# Mutations in a nanobody directed at a bacterial FHA domain-containing protein

The surface covered by the nanobody centred on an exposed strand of the target, an FHA domain-containing protein from Candidatus Melainabacteria bacterium. It extended to acidic loops beside that strand and to a patch near the N-terminus. All structures here were modelled, so every effect on binding is a prediction rather than a measurement.

Target sequence: MPNSQVYLVLSETNEMFAITCPATIGSDRKSDVVLEHPYPEPIQVSITEADGKYQAKIEQGSFKAKSKIGIFPITVWTTINGKPLKSDMPLEEGDCLKIGENIYWFTLNAHDPPV

Starting nanobody sequence: QVQLVESGGGPVEAGGSLRLSCAASGRTSDIYIMAWFRQAPGKEREFLSVLLLSGDSTSIADSVKGRFTMSRDPAKITVYLQMNGLKPEDTAVYYCAATSSRGVNLGRPQTGFDDWGQGTQVTVSS

Co-folded model of the target and the binder:
């Protein structure tokens, strides 16, 4: 059984999410962390721990999702540090997990966000 | 269905200590996060502390840091709040909360908990 907890800091609000692995981040209301901003399709990202190392992967959805602004097609991405989350990718202290407009900073250090 | 029962509240003199307990029963295998809150008369409910059960990791609010400590009994789903150096401003109803989620938003922690106890009164006299 995983014995680890991690924190995600939502960049927009500086709100800190305490999570215990394995945990999900996604569009479904049953996700452990529910996205604040929509993704063009259903999406679920998992964060897991093994041997003291953390990884993320997409369990449902795509790292590259199509949407529109009016009639103009746009692409919405899911990345870690700007690299598309194509497969299992490591997460380390200070990494940036982006799920569309939802930007989370990954940290193992608990402290209150600024007021 | 999870039931939470707080205990250990009561009157106490300023500077004193209390240890609150919260025992969970029912479908407790799905509980991953437990927390303590309090609500003083006329005030909004205040987050105090959260414990992630799998790693015994805790976070505690700045207002009580250094005086309050959250812990748990590993043999059963029971969490504790050790309260030291109590002040009259600590007078409140203290609530235990639990969730089956593996994550909680510490910026809006009240929204992350589905199961709540009925509360236990702590009254700190001068």
């Amino acid at each position: 059984m995983p014995n680890s907890q991690v924190y995600l800091v939502l960049s927009e609000t500086n709100e800190m999410f305490a999570i215990t692995c394995p945990a999900t981040i996604g569009s479904d209301r049953k996700s452990d962390v529910v996205l604040e901003h929509p993704y063009p399709e259903p999406i679920q990202v998992s964060i897991t721990e093994a041997d003291g190392k953390y990884q993320a992967k997409i369990e449902q959805g795509s790292f590259k999702a199509k949407s529109k602004i009016g009639i103009f097609p746009i692409t919405v991405w899911t990345t870690i540090n700007g690299k598309p989350l194509k497969s299992d990718m490591p997460l380390e202290e200070g990494d940036c997990l982006k799920i569309g407009e939802n930007i989370y900073w990954f940290t193992l250090n608990a402290h209150d966000p600024p007021v | 269905q999870v039931q939470l029962v707080e205990s250990g509240g009561g009157p106490v003199e300023a500077g004193g200590s209390l240890r609150l307990s919260c025992a969970a029963s029912g479908r407790t295998s799905d509980i991953y996060i437990m927390a303590w809150f309090r609500q003083a008369p006329g005030k909004e409910r205040e987050f105090l502390s959260v414990l992630l059960l799998s790693g015994d990791s805790t976070s505690i609010a700045d207002s009580v840091k250094g005086r309050f400590t959250m812990s748990r009994d590993p043999a059963k789903i029971t969490v504790y709040l050790q309260m030291n150096g109590l002040k009259p401003e600590d007078t409140a109803v203290y609530y235990c909360a639990a969730t089956s989620s593996r994550g909680v938003n510490l910026g809006r922690p009240q929204t992350g908990f589905d199961d709540w106890g009925q509360g236990t009164q702590v009254t700190v006299s001068s």

Residues are numbered sequentially along each chain, without an antibody numbering scheme. In the starting model, the nanobody's CDR3 loop ran along target residues E15 to T20 and reached D32 and E36, while CDR2 lay against Q5, Y7 and A18 to T20. Each variant was compared with its parent, the best design up to that point.

## G103A

G103, in CDR3, only grazed target residues A18, I19 and D32. Replacing it with alanine gave a predicted gain, and this variant became the parent. The added methyl group packed against I19 and D32, probably filling a small gap. Alanine also restricts the backbone more than glycine does, which may have steadied the loop.

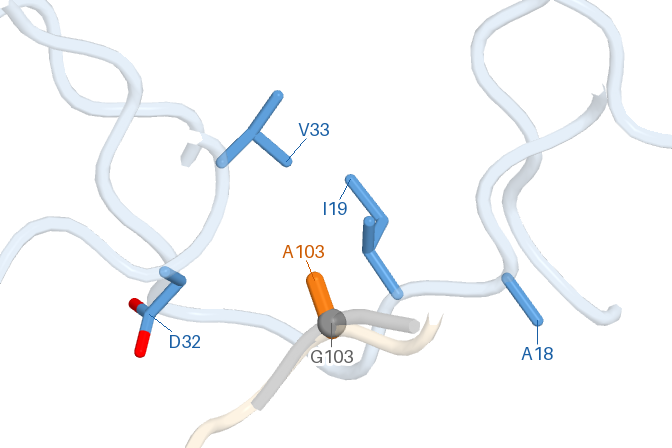
G103A beside target residues A18, I19, D32 and V33, with the old side chain gray, the new one orange and the target's residues blue. These views use one predicted model apiece and draw its polar contacts as dashes; only those that persist from model to model count as bonds in the text.

## Q110E

Q110, further along CDR3, had no lasting contact with the target. With glutamate in its place, predicted binding was essentially unchanged, and the parent was kept. E110 also stayed clear of the target, so its negative charge presumably had little to attract or repel.

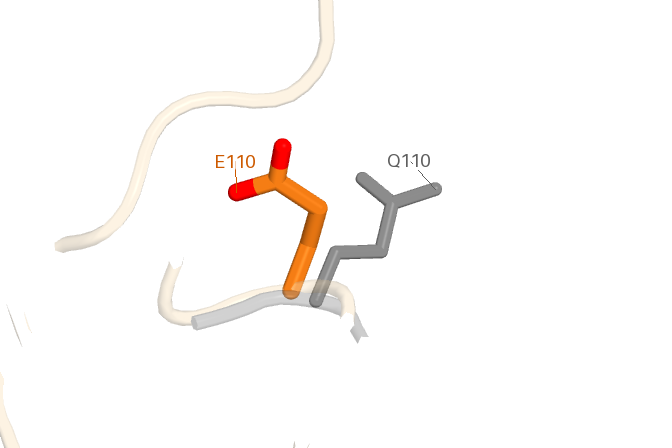
Q110E, with no target residue near enough to be drawn.

## R102F

The CDR3 arginine replaced here packed against target residues T20, P22, A23 and D32. Its backbone formed hydrogen bonds with D32 and the backbone of T20, and its side chain formed another with the backbone of P22. Phenylalanine caused a large predicted loss. The complex could no longer be modelled with confidence, leaving no new contacts to interpret. A rigid ring probably could not replace arginine's combination of flexible reach and hydrogen bond donors.

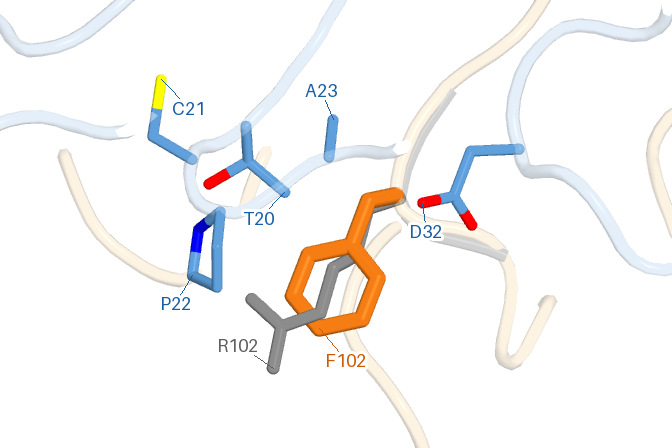
R102F with target residues T20, P22, A23 and D32.

## S57Y

In the parent, S57 of CDR2 rested against the target's Q5 and formed a hydrogen bond with it. Computed binding went up with tyrosine, and the mutation was carried forward alongside G103A. Y57 packed against Q5, Y7 and A18 and was hydrogen-bonded to Y7. This broader coverage apparently outweighed the loss of both the bond to Q5 and a contact between the nanobody's L52 and the target's T20.

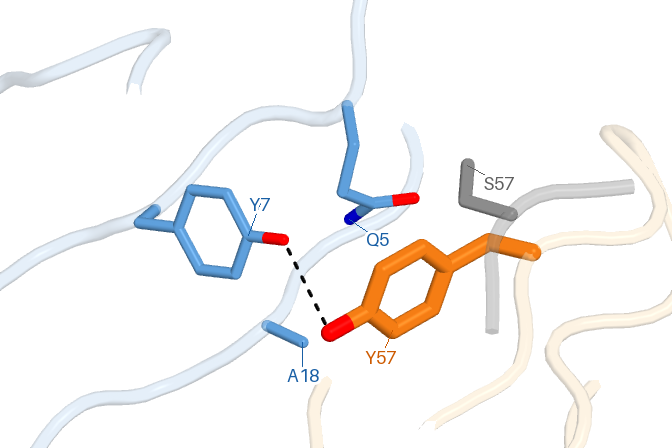
S57Y with target residues Q5, Y7 and A18.

## N105R

N105, in CDR3, lay against E15 and F17 of the target strand and formed a hydrogen bond with E15. The arginine variant came out far behind in the prediction. R105 kept the packing and made salt bridges with E15 and E36, but the nanobody's R108 lost its packing on E15 and its bridge to E36. The two arginines may have competed for one acidic patch, so that the new ion pairs came at the expense of existing contacts.

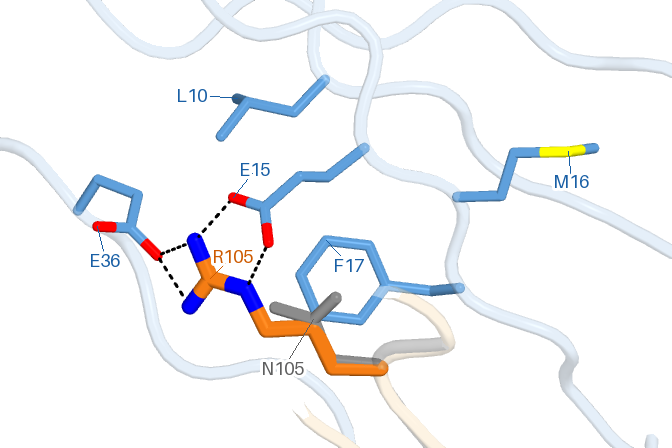
N105R with target residues E15, M16, F17 and E36.

## V104T

V104 of CDR3 was paired with the target's A18 through a backbone hydrogen bond. The predicted effect of threonine was strongly negative, and no reliable pose emerged. Threonine has nearly the shape of valine and can make the same backbone bond, so the contacts did not explain the result. Its hydroxyl group may have disturbed the conformation of the loop.

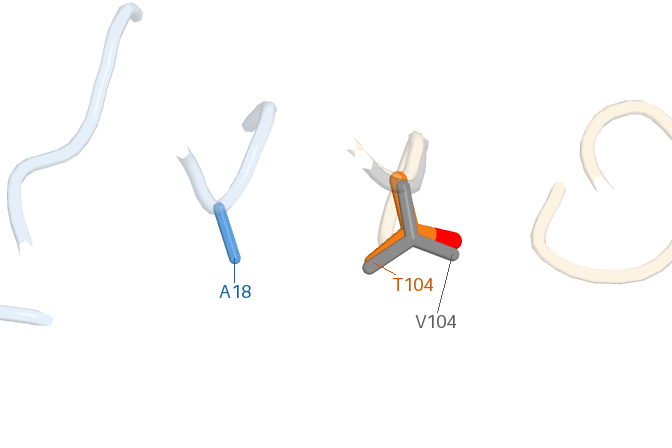
V104T with target residue A18.

## R108Y

R108, in CDR3, packed against the target's E15 and formed salt bridges with E15 and E36. Predicted binding was reduced when tyrosine took its place. Y108 still lay against E15, and the nanobody's framework residue F47 gained a contact with the target's V115. The neutral ring could make neither salt bridge, however, which was the likely cost.

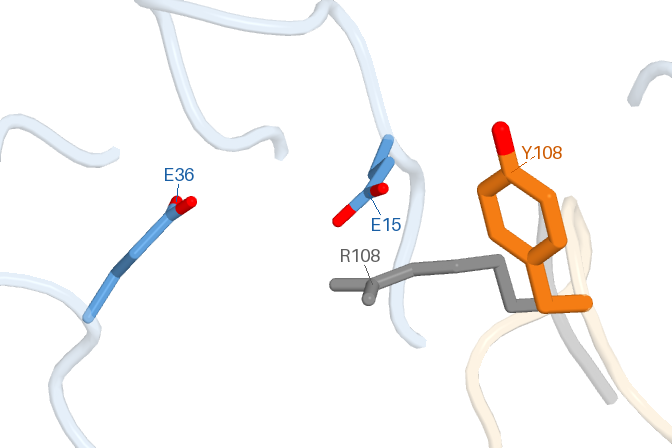
R108Y with target residues E15 and E36.

## S54Y

S54 of CDR2 had been hydrogen-bonded to the target's T20 in the starting design but only brushed it in the parent. Tyrosine here produced a predicted loss. Despite its size, Y54 made no more than the same glancing contact. The ring apparently found no useful surface, although the contacts did not show why it fared worse than serine.

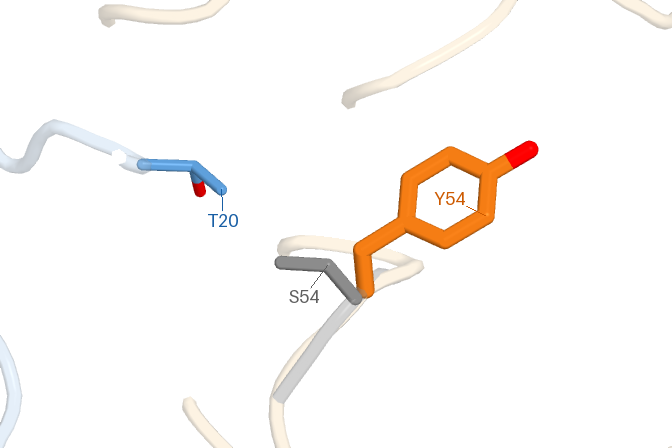
S54Y with target residue T20.

## L52W

L52, also in CDR2, sat against the hydrophobic target residues A18 and I19. Computed binding went down sharply with tryptophan. W52 kept A18 and reached Q5 and T20, but lost I19. The indole was probably too bulky for the space that leucine occupied, and traded a close nonpolar fit for more polar neighbours.

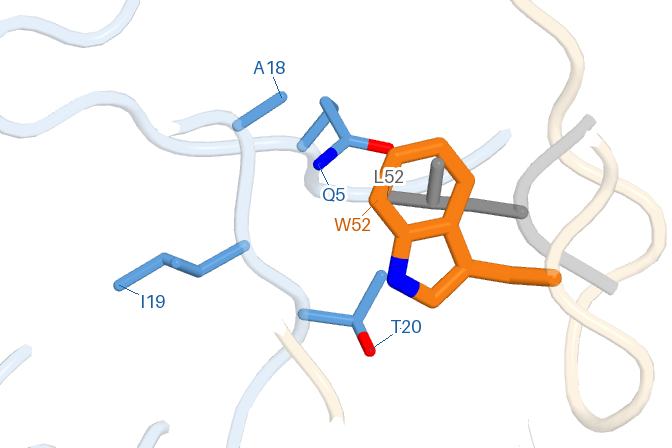
L52W with target residues Q5, A18, I19 and T20.

## R102T

This mutation put threonine in place of the CDR3 arginine that spanned target residues T20, P22, A23 and D32. A large predicted loss followed, with no dependable model of the complex. Threonine can form hydrogen bonds, but it was probably too short to cover this surface or reach the backbone of P22.

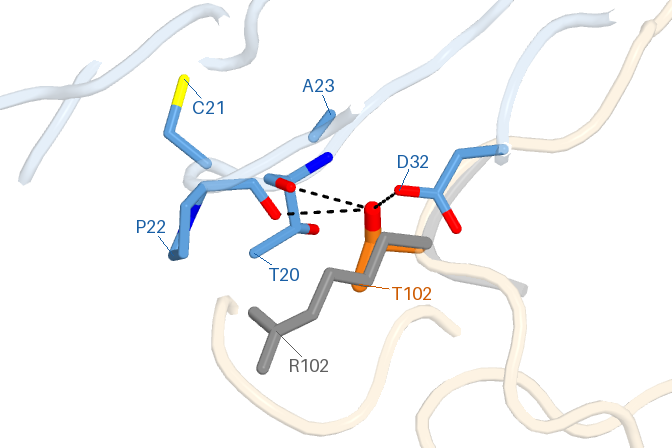
R102T with target residues T20, P22, A23 and D32.

## L106N

L106 of CDR3 packed against the target's M16 and A18 and shared a backbone hydrogen bond with M16. With asparagine, predicted binding was greatly reduced, and the nanobody could not be placed with confidence. The two side chains are similar in size, so the likelier cause was a polar amide on a surface suited to a hydrocarbon.

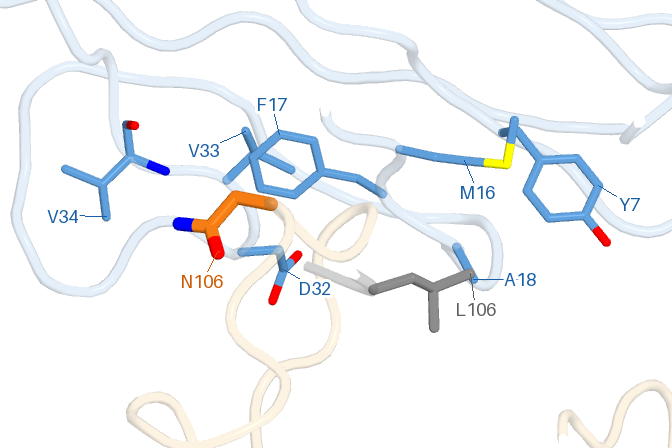
L106N laid onto the parent's pose, with target residues Y7, M16, F17 and A18.

## S54A

Alanine replaced S54, the CDR2 serine that lightly touched the target's T20. The variant came out about level in the prediction and was not adopted. A54 grazed T20 just as serine had, suggesting that the hydroxyl contributed little in this parent. Together with S54Y, the result pointed to a position better suited to small residues.

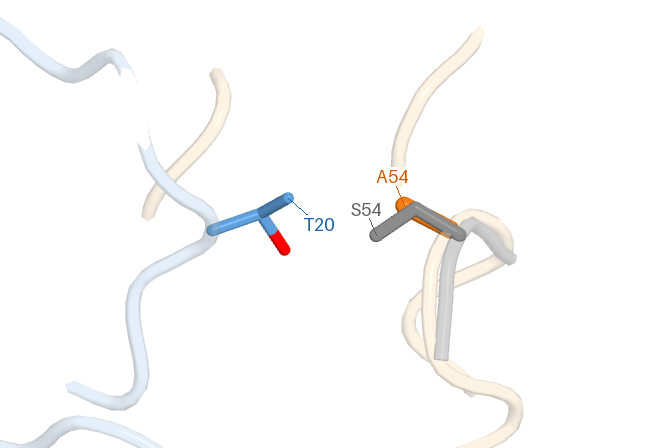
S54A with target residue T20.

## R102I

Isoleucine was substituted for R102, which lay across target residues T20, P22, A23 and D32 and was hydrogen-bonded to the P22 backbone. The predicted effect was strongly negative, and the pose was too uncertain to read. A short, branched hydrocarbon offered neither arginine's reach nor a side-chain donor, and probably left this site poorly filled.

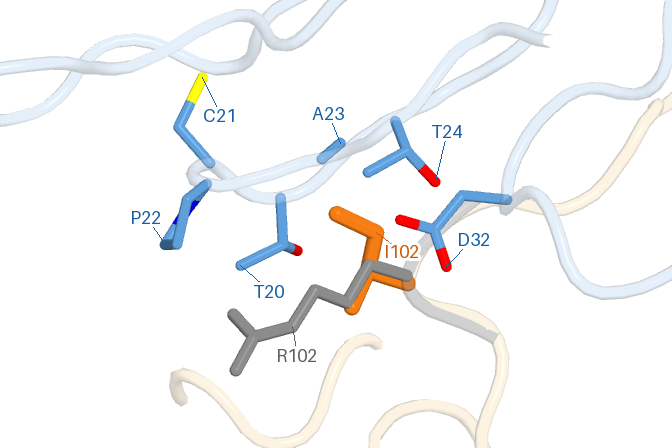
R102I laid onto the parent's pose, with target residues T20, P22, A23 and D32.

## R102Y

Tyrosine, which combines a large surface with a hydrogen bond donor, replaced the same arginine against target residues T20, P22, A23 and D32. Computed binding went down steeply, again without a trustworthy pose. Aromatic, aliphatic and small polar replacements had all behaved alike, suggesting that the site depended on arginine's length, flexibility and charged tip together.

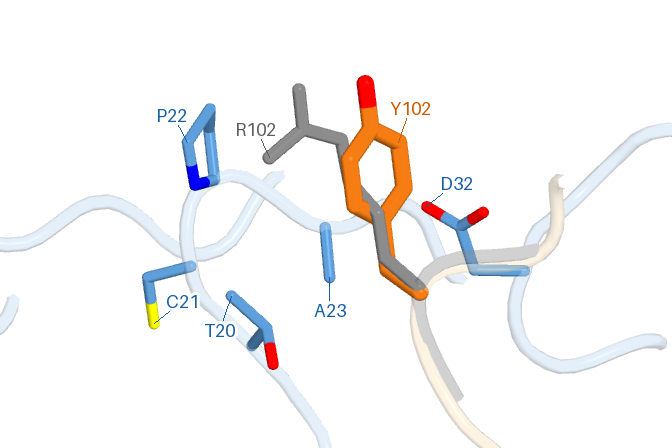
R102Y laid onto the parent's pose, with target residues T20, P22, A23 and D32.

## A103G

This mutation returned CDR3 residue A103, which packed against the target's I19 and D32, to glycine. The variant came out behind in the prediction. G103 once more only skimmed A18, I19 and D32, supporting the inference that the methyl group remained useful with Y57 present.

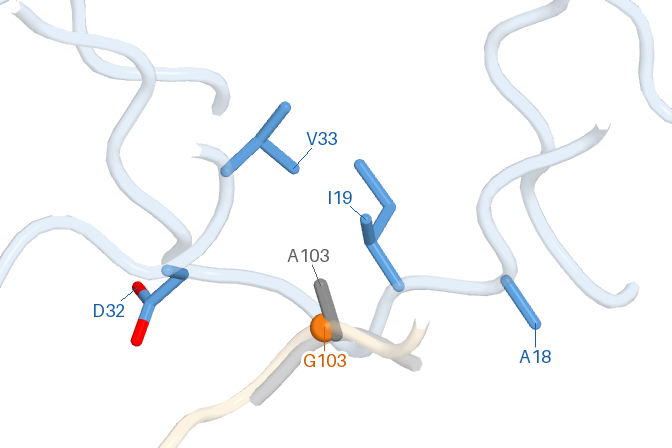
A103G with target residues A18, I19, D32 and V33.

## Y57K

Y57 of CDR2 covered target residues Q5, Y7 and A18 and was hydrogen-bonded to Y7. Exchanging it for lysine gave a predicted loss. K57 retained only the packing on Q5, and the nanobody's framework residue D62 came close to the like-charged D112 of the target. The slender chain probably could not cover the surface that the ring had, and repulsion between the aspartates may have added to the cost.

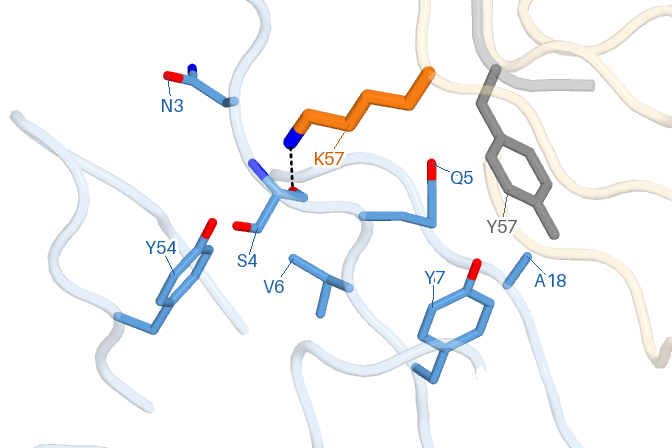
Y57K with target residues Q5, Y7 and A18 among its neighbours.

## Y57N

Asparagine took the place of the same tyrosine, which rested on the target's Q5, Y7 and A18. Predicted binding was reduced, so Y57 stayed. N57 touched only Q5, although the nanobody's L52 regained its contact with the target's T20. Serine, lysine and asparagine had each trailed tyrosine, most plausibly because none matched its packing against Y7 and A18.

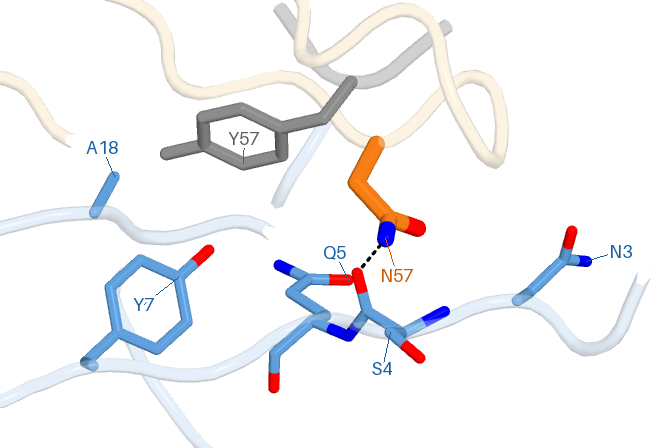
Y57N with target residues Q5, Y7 and A18 among its neighbours.

## The resulting design, S57Y+G103A

The best design was S57Y+G103A, which showed a large predicted gain over the starting nanobody. Its interface was modelled with moderate confidence.

Final sequence: QVQLVESGGGPVEAGGSLRLSCAASGRTSDIYIMAWFRQAPGKEREFLSVLLLSGDYTSIADSVKGRFTMSRDPAKITVYLQMNGLKPEDTAVYYCAATSSRAVNLGRPQTGFDDWGQGTQVTVSS

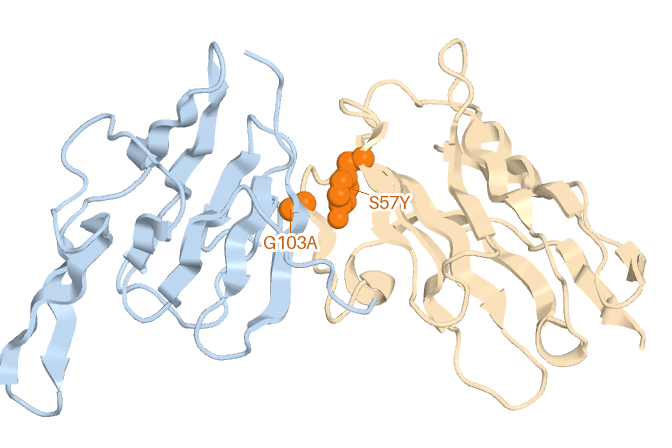
The whole final complex, with the target pale blue, the nanobody pale orange and the side chains that differ from the start as orange spheres.

## What the predictions favored against this target

The predictions favored a CDR3 paired, backbone to backbone, with target residues T20, A18 and M16 through nanobody positions 102, 104 and 106. Side chains mattered at all three. Position 102 called for arginine across T20, P22, A23 and D32, position 104 for valine over threonine, and position 106 for a hydrophobic leucine against M16 and A18. Alanine at 103 added packing on I19 and D32. The acidic patch of E15 and E36 was best served by a neutral asparagine at 105 and a charged arginine at 108.

In CDR2, the models preferred a medium-sized leucine at 52 against A18 and I19, and a tyrosine at 57 spanning Q5, Y7 and A18. Serine and alanine were about equivalent at 54, as were glutamine and glutamate at 110. The changes to avoid, on these predictions, were large rings at 52 or 54, polar groups at 104 or 106, a competing arginine at 105, glycine at 103, and the loss of R102, R108 or Y57.